A methionine on one helix of the target, a bacterial GntR family transcriptional regulator, lay at the center of the site, where the hydrophobic side chains of a 64-residue minibinder gathered around it.

Target sequence: MFILNPNAGEPIYRQLVEQIRRLIASGQLQPGTEMPSVRELANNNAINPMTISKAYSLLEAEGLLERQRGKPMTVASSERPTEDETKRLLRIQPQLQQLIQAARQLQLSHEAVLQEVARQLAAP

Starting binder sequence: PPPTPEEREARALYRRFFERLAEDDSLTARQFDRRVAAEGVSPEVRAIFYRLVERGAYREALRQ

Predicted structure:
């Protein structure tokens, strides 16, 4: 199911999060699908169980997976991502911090930065 | 209910591994187990910790 490369220059947990996101967005993992257990996935991929645990936790935090008592982690309904926009905004915080630091170093006004961001968000 | 001392210790251990994962990302399951054993925690703390790992329970580990 997953293709994980420890030498790709990206942490394995991030690779896993991205692949699960793509499978959900494409509909290959449908709402209600039960995810493999952490132990099963770690053994099958010969990787650190903590890596799987972290990936599942991050996906639950952004609303793509959900926890049910006594059941495996499952794919959440499609309506949850829109319910939790604040959590989605938290995902871009590192990039926002980099932008803010650069803008301060270049002495760009708040208005100039906001206008340029708006222009680029409107671009395809 | 309030967490027991063992639950608090296990949650702290989980958070530590979660936050330091970049250093441990390439470990095998066996190497991970050795790293956990090196922490020297009690069998009860270790059992709770592995339960948290299996559940993907970072938010539970932070529970107030």
């Amino acid at each position: 199911m997953f293709i994980l490369n420890p030498n790709a220059g990206e942490p394995i947990y991030r690779q896993l999060v991205e692949q699960i996101r793509r499978l959900i967005a494409s509909g290959q993992l449908q709402p209600g699908t039960e995810m493999p257990s952490v132990r099963e996935l770690a053994n099958n991929n010969a990787i650190n169980p903590m890596t799987i645990s972290k990936a599942y936790s991050l996906l639950e935090a952004e609303g793509l997976l959900e926890r049910q008592r006594g059941k495996p982690m499952t794919v959440a309904s499609s309506e949850r991502p829109t319910e939790d926009e604040t959590k989605r905004l938290l995902r871009i915080q590192p990039q926002l911090q980099q932008l803010i630091q650069a803008a301060r170093q270049l002495q760009l006004s708040h208005e100039a930065v906001l206008q340029e961001v708006a222009r680029q968000l409107a671009a395809p | 209910p309030p967490p027991t001392p063992e639950e608090r210790e296990a949650r702290a251990l989980y958070r530590r591994f979660f936050e330091r994962l970049a250093e441990d990302d390439s470990l095998t399951a066996r190497q991970f187990d050795r790293r956990v054993a090196a922490e020297g925690v009690s069998p009860e703390v270790r059992a709770i910790f592995y339960r948290l790992v299996e559940r993907g329970a970072y938010r539970e580990a932070l529970r107030q």

All structures were computed models of the complex, and all binding outcomes were predictions drawn from them rather than measurements.

That methionine was M50. Binder residues Y14, F17, F18, L21, F32 and V53 surrounded it, and Y14 also hydrogen bonded to target S53. A binder loop carrying D25 and L27 reached target I12 and N48, while binder E54 hydrogen bonded to the backbone of target V38 and R39. Each mutant was made from the running best, initially the starting design, and compared with it.

## Mutant 1: positions 25 and 27

Changing D to L at position 25 and L to A at position 27 left predicted binding essentially unchanged. In the binder's loop, D25 had hydrogen bonded to target T51 and the backbone of I12. Leucine could do neither and lay against target M50 instead. A27 kept the backbone hydrogen bond to target N48 but gave up leucine's packing there. New hydrophobic contact may have offset these losses. Neither substitution was kept.

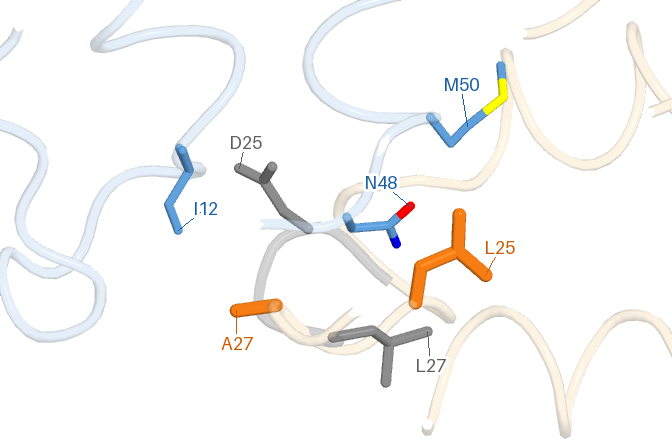
D to L at 25 and L to A at 27 near target I12, N48 and M50, with old side chains gray (overlaid on the new pose), new ones orange and target residues blue. Only one of the repeated predictions is pictured each time, with dashes for its possible hydrogen bonds; the discussion ignores those that don't recur across predictions.

## Mutant 2: positions 32 and 52

With F to G at position 32 and L to A at position 52, the binder ranked far lower and could not be placed reliably on the target. F32, in the second helix, had covered target N48, P49 and M50, whereas L52, in the third, only grazed target S53. Losing the ring was a plausible cause, although both substitutions could also have loosened the binder's fold. The pair was discarded.

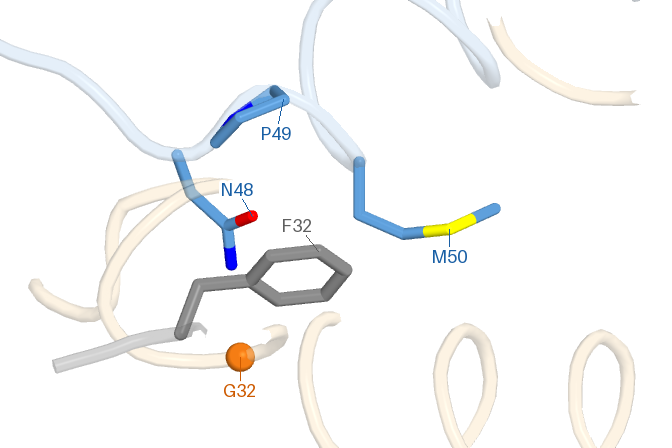
F to G at 32, overlaid on the earlier pose, with target N48, P49 and M50.

## Mutant 3: position 56

G to S at position 56 gave a better predicted binder. In the loop after the third helix, glycine had offered only backbone hydrogen bonds to target S57 and R67. Serine instead rested against target S53 and Y56, suggesting that a small side chain filled space glycine had left empty. This mutant became the running best.

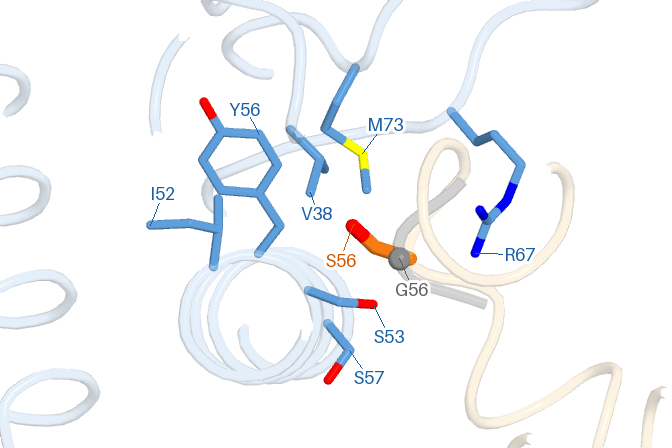
G to S at 56 among target S53, Y56, S57 and R67.

## Mutant 4: position 25

Predicted binding was greatly reduced by D to M at position 25, and no dependable pose emerged. Aspartate had touched target I12 and hydrogen bonded to its backbone, a bond methionine's side chain could not be expected to replace. Because leucine had been tolerated in mutant 1, the cost of losing that bond probably depended on the replacement and the surrounding sequence. D25 stayed.

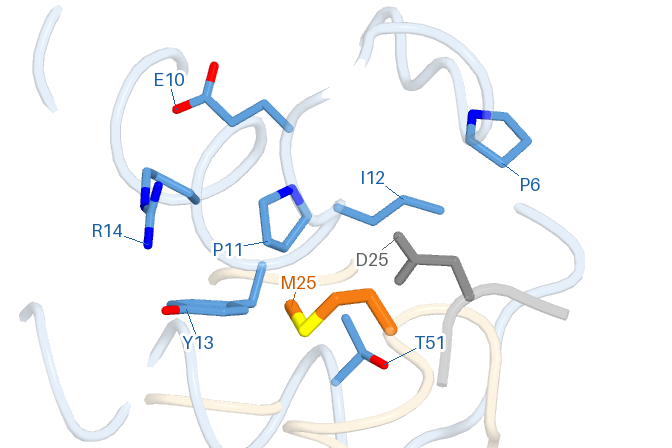
M in place of D at 25, overlaid on the earlier pose near target P11, I12 and Y13.

## Mutant 5: positions 21 and 29

Together, L to F at position 21 and A to D at position 29 improved predicted binding. Position 21, in the first helix, now met the target through a backbone hydrogen bond to N48, whether leucine or phenylalanine. In the second helix, A29 had only brushed the target around R39 and P49, whereas D29 settled against A42. The nearby positive charge of R39 may have suited aspartate, but neither substitution could be credited alone. Both entered the running best.

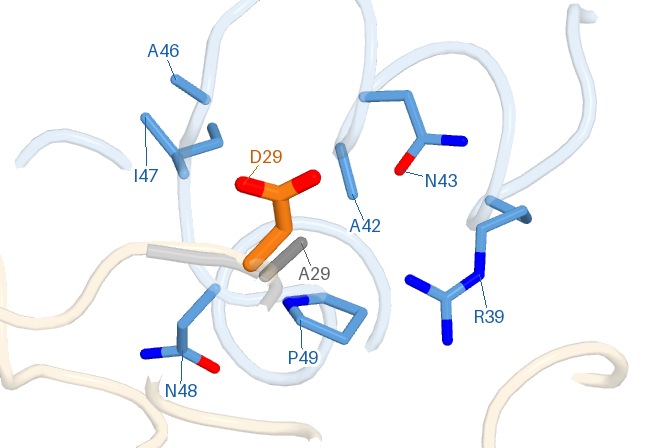
A to D at 29 beside target R39, A42, N43 and A46.

## Mutant 6: position 58

Y to H at position 58 made no appreciable difference to predicted binding. Both rings, projecting from the fourth helix, made only glancing contact with target S57, so there was apparently little to gain or lose. Tyrosine was retained.

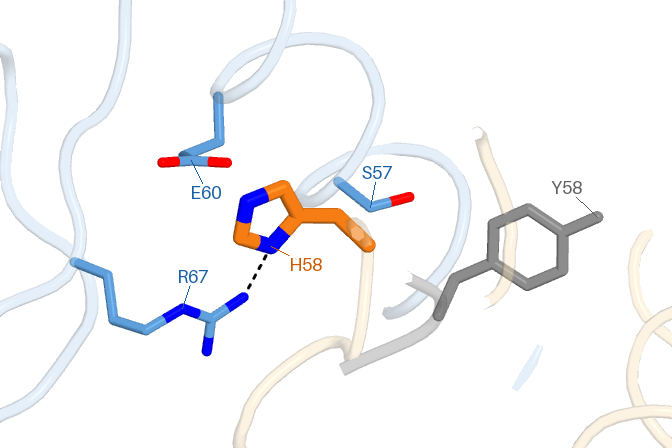
Y to H at 58 near target S57, E60 and R67.

## Mutant 7: position 21

The mutant with F to N at position 21 ranked lower. The backbone hydrogen bond to target N48 disappeared, and neighboring binder A22 lost its contacts with target M50, T51 and K54, although binder F17 and F18 gained some. A large, mostly nonpolar side chain may have held the end of the first helix in place better than a small polar one. F21 remained.

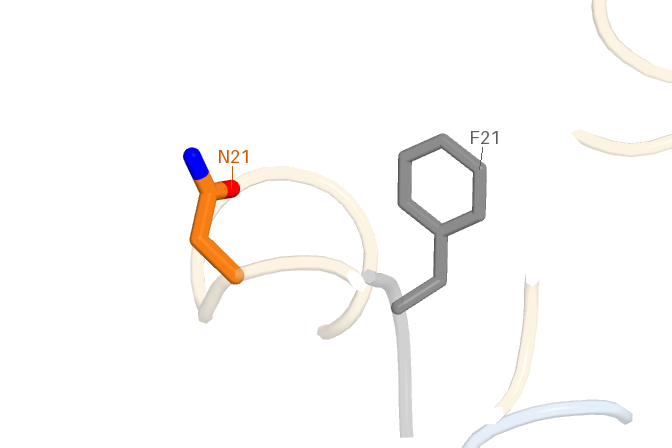
F to N at 21, with the old binder overlaid on the new pose and no target residue near enough to draw.

## Mutant 8: positions 21 and 49

F to L at position 21 with F to H at position 49 produced a much poorer predicted binder whose placement was uncertain. F21 had supplied its backbone bond to target N48, and F49, in the third helix, had lain against target M50. Since leucine had served at 21 in earlier designs, suspicion fell more on the polar histidine beside the methionine, though it was not tested alone. Neither was carried forward.

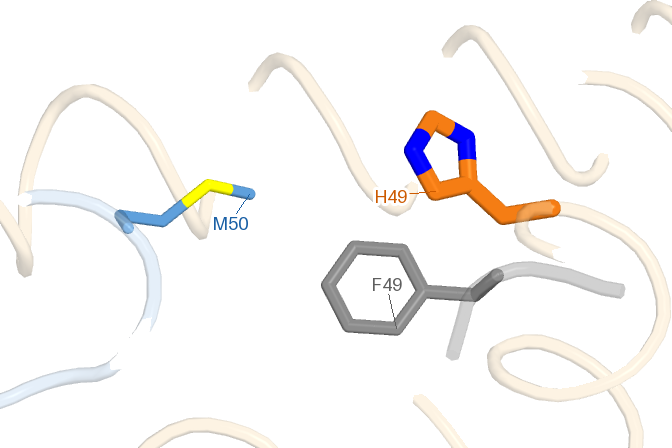
F to H at 49, overlaid on the earlier pose beside target M50.

## Mutant 9: positions 14 and 53

Combining Y to I at position 14 with V to M at position 53 sharply reduced predicted binding. Isoleucine, in the first helix, scarcely reached target M50 and lacked tyrosine's hydrogen bond to target S53. Binder M53, in the third helix, preserved valine's contacts with target P49, M50 and S53, yet binder A22 and F49 came away from M50. The packing around the methionine seemed to have loosened, and the mutant was set aside.

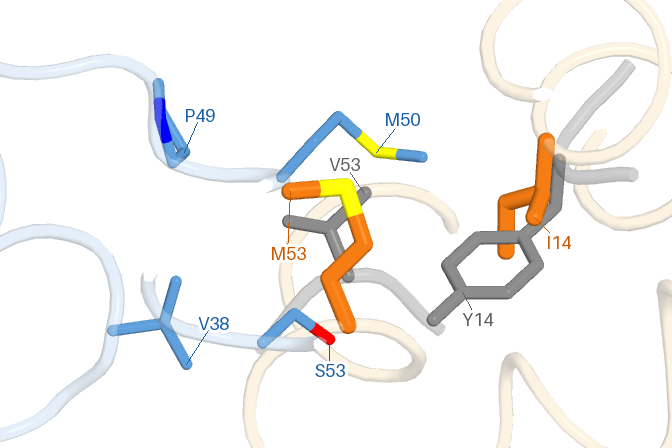
Y to I at 14 and V to M at 53 with target V38, P49, M50 and S53.

## Mutant 10: positions 14 and 53

Y to F at position 14 and V to F at position 53 ranked far below the running best. F14 still met target M50 but had no hydroxyl for target S53. Binder F53 extended to target V38 while losing the backbone bond to S53, and binder S56 also lost touch with that serine. Either the missing hydroxyl or the added bulk could have been responsible. Both original residues stayed.

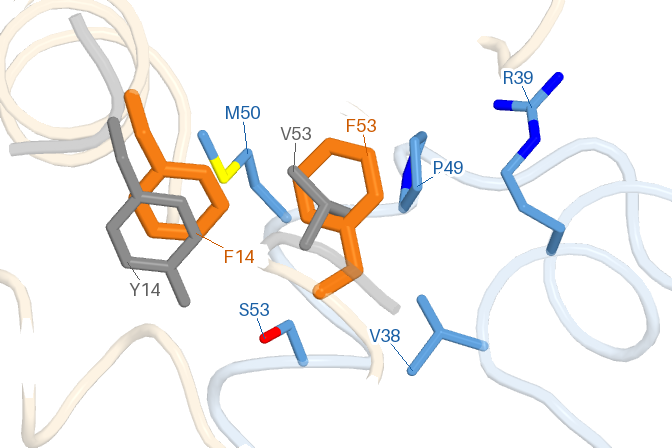
Y to F at 14 and V to F at 53 with target V38, P49, M50 and S53.

## Mutant 11: position 25

A much poorer predicted binder resulted from D to Y at position 25. Tyrosine lost aspartate's hold on target I12 and found no lasting partner. Binder D29 also left target A42, and F49 left M50, although F17 gained contact there. Unlike leucine in mutant 1, the ring apparently had no useful alternative position. Aspartate was kept.

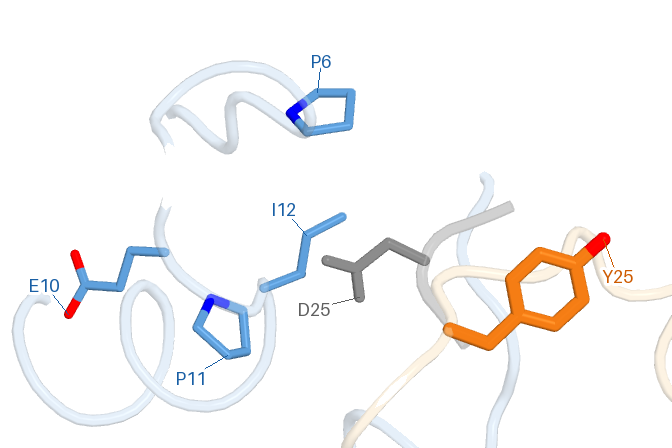
D to Y at 25 near target P6, E10, P11 and I12.

## Mutant 12: position 21

Predicted binding held level after F to Y at position 21. The backbone hydrogen bond to target N48 persisted, and the added hydroxyl made no new contact, consistent with a side chain that mainly supported the binder's local shape. The running best kept phenylalanine.

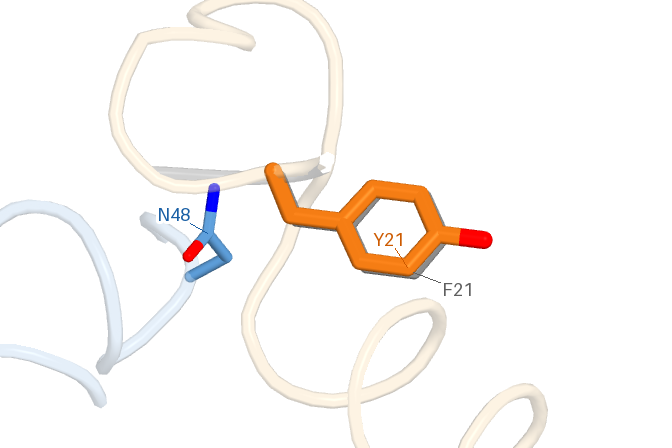
F to Y at 21 beside target N48.

## Mutant 13: positions 17 and 59

F to K at position 17 and R to P at position 59 lowered the ranking steeply. K17 lay against target M50, which F17 had by now only skimmed, while P59 lost arginine's contact with target A61. Binder F21 traded its bond to target N48 for contacts with Y13 and K54, and A22 left M50 and T51. A charge in the hydrophobic cluster or a proline in the fourth helix could each have caused the shift. Both were dropped.

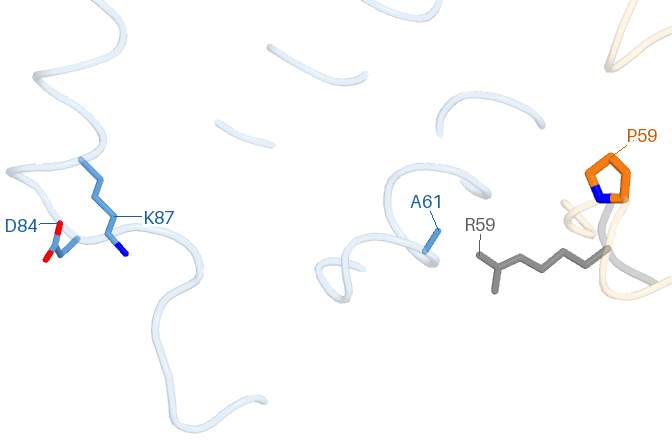
R to P at 59 with target A61, D84 and K87.

## Mutant 14: positions 18 and 56

The binder carrying F to Y at position 18 and S to A at position 56 ranked higher. Y18, in the first helix, preserved the ring's contacts with target M50 and K54. A56 kept serine's contact with target S53 and backbone bond to R67, and additionally nestled against target Y56 and S57. A snugger fit of the methyl group was a reasonable explanation, but the two effects were not separated. The pair joined the running best.

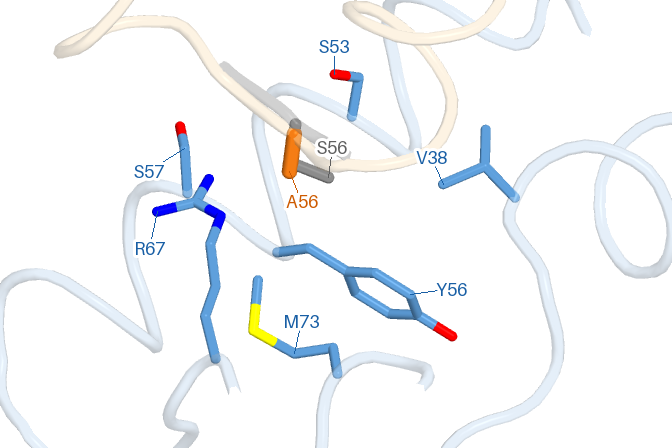
S to A at 56 among target S53, Y56, S57 and R67.

## Mutant 15: position 18

Y to D at position 18 reduced predicted binding severely. Tyrosine had spanned target M50 and K54, whereas aspartate hardly reached the first and formed no salt bridge with the second. Binder A22 and F49 also lost M50. The position appeared to need a broad ring more than a charge complementary to lysine, and Y18 was retained.

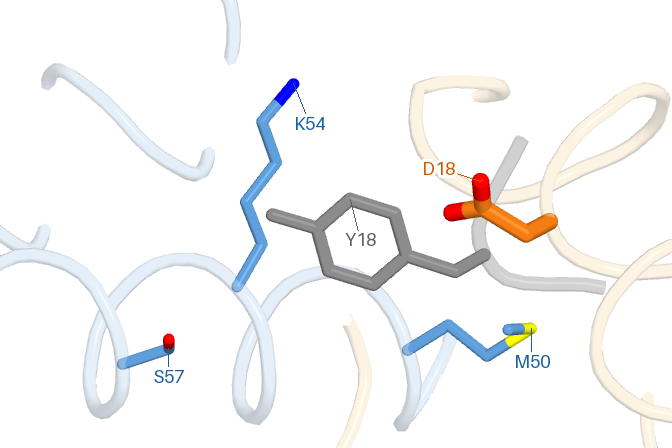
Y to D at 18 with target M50, K54 and S57.

## Mutant 16: position 27

With L to I at position 27, the binder ranked about level with the running best. Both isomers touched target N48 and shared a backbone-to-backbone hydrogen bond with it, so branching seemed to matter little in this loop. Leucine stayed.

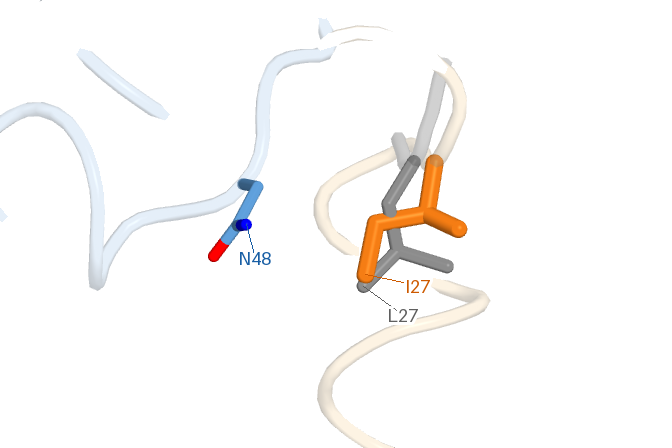
L to I at 27 beside target N48.

## Mutant 17: positions 14 and 17

Y to I at position 14 with F to L at position 17 made a far poorer predicted binder. Neither new residue stayed in contact with the target, so Y14's bond to S53 and its packing against M50 were lost. Binder Y18 and A22 also left M50, while Y58 moved onto target M50 and K54, suggesting a rearranged interface. The substitutions were not adopted.

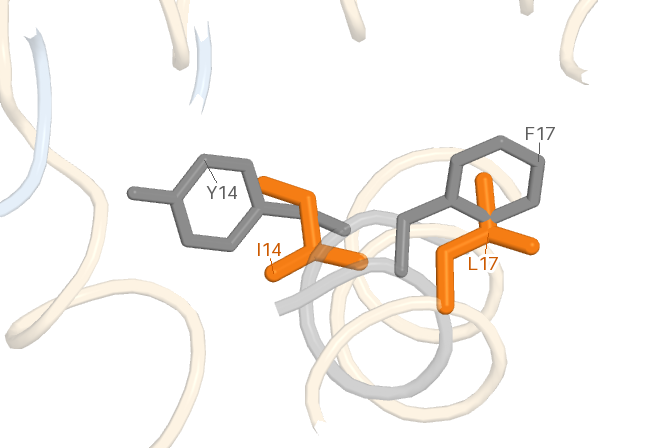
Y to I at 14 and F to L at 17, with the old binder overlaid on the new pose and no target residue near enough to draw.

## What the predictions favored

The overall best was mutant 14, which ranked far higher than the starting design and had a confidently modeled interface. It carried F to Y at position 18, L to F at position 21, A to D at position 29 and G to A at position 56.

Final binder sequence: PPPTPEEREARALYRRFYERFAEDDSLTDRQFDRRVAAEGVSPEVRAIFYRLVERAAYREALRQ

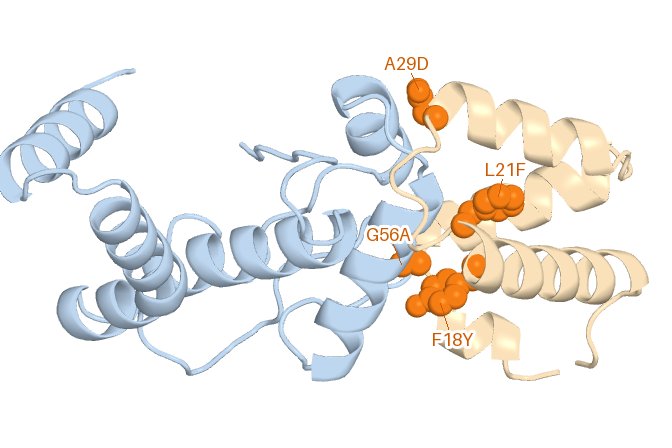
The final complex, with the target pale blue, the binder pale orange and the side chains that differ from the start as orange spheres.

Above all, the predictions favored enclosing target M50 with aromatic side chains at binder positions 14, 18, 32 and 49, beside a compact valine at 53 against P49. Tyrosine at 14 also bonded to target S53. Every mutant that replaced it ranked far lower, though each carried a second substitution.

Around this core, the models favored phenylalanine or tyrosine at 21, aspartate at 25 for the backbone of target I12, leucine or isoleucine at 27 against N48, and a small alanine or serine at 56. Binder D29 rested against target A42 and A46, and E54 bonded to the backbone of V38 and R39. Salt bridges, none tested separately, joined binder E23, D33 and R59 to target K54, R39 and E60, respectively.

The predictions argued against small polar residues at 18 or 21 and against methionine or tyrosine at 25. On the less certain evidence of paired substitutions, they also disfavored extra bulk at 53, proline at 59, and shrinking the rings around target M50 or making them polar.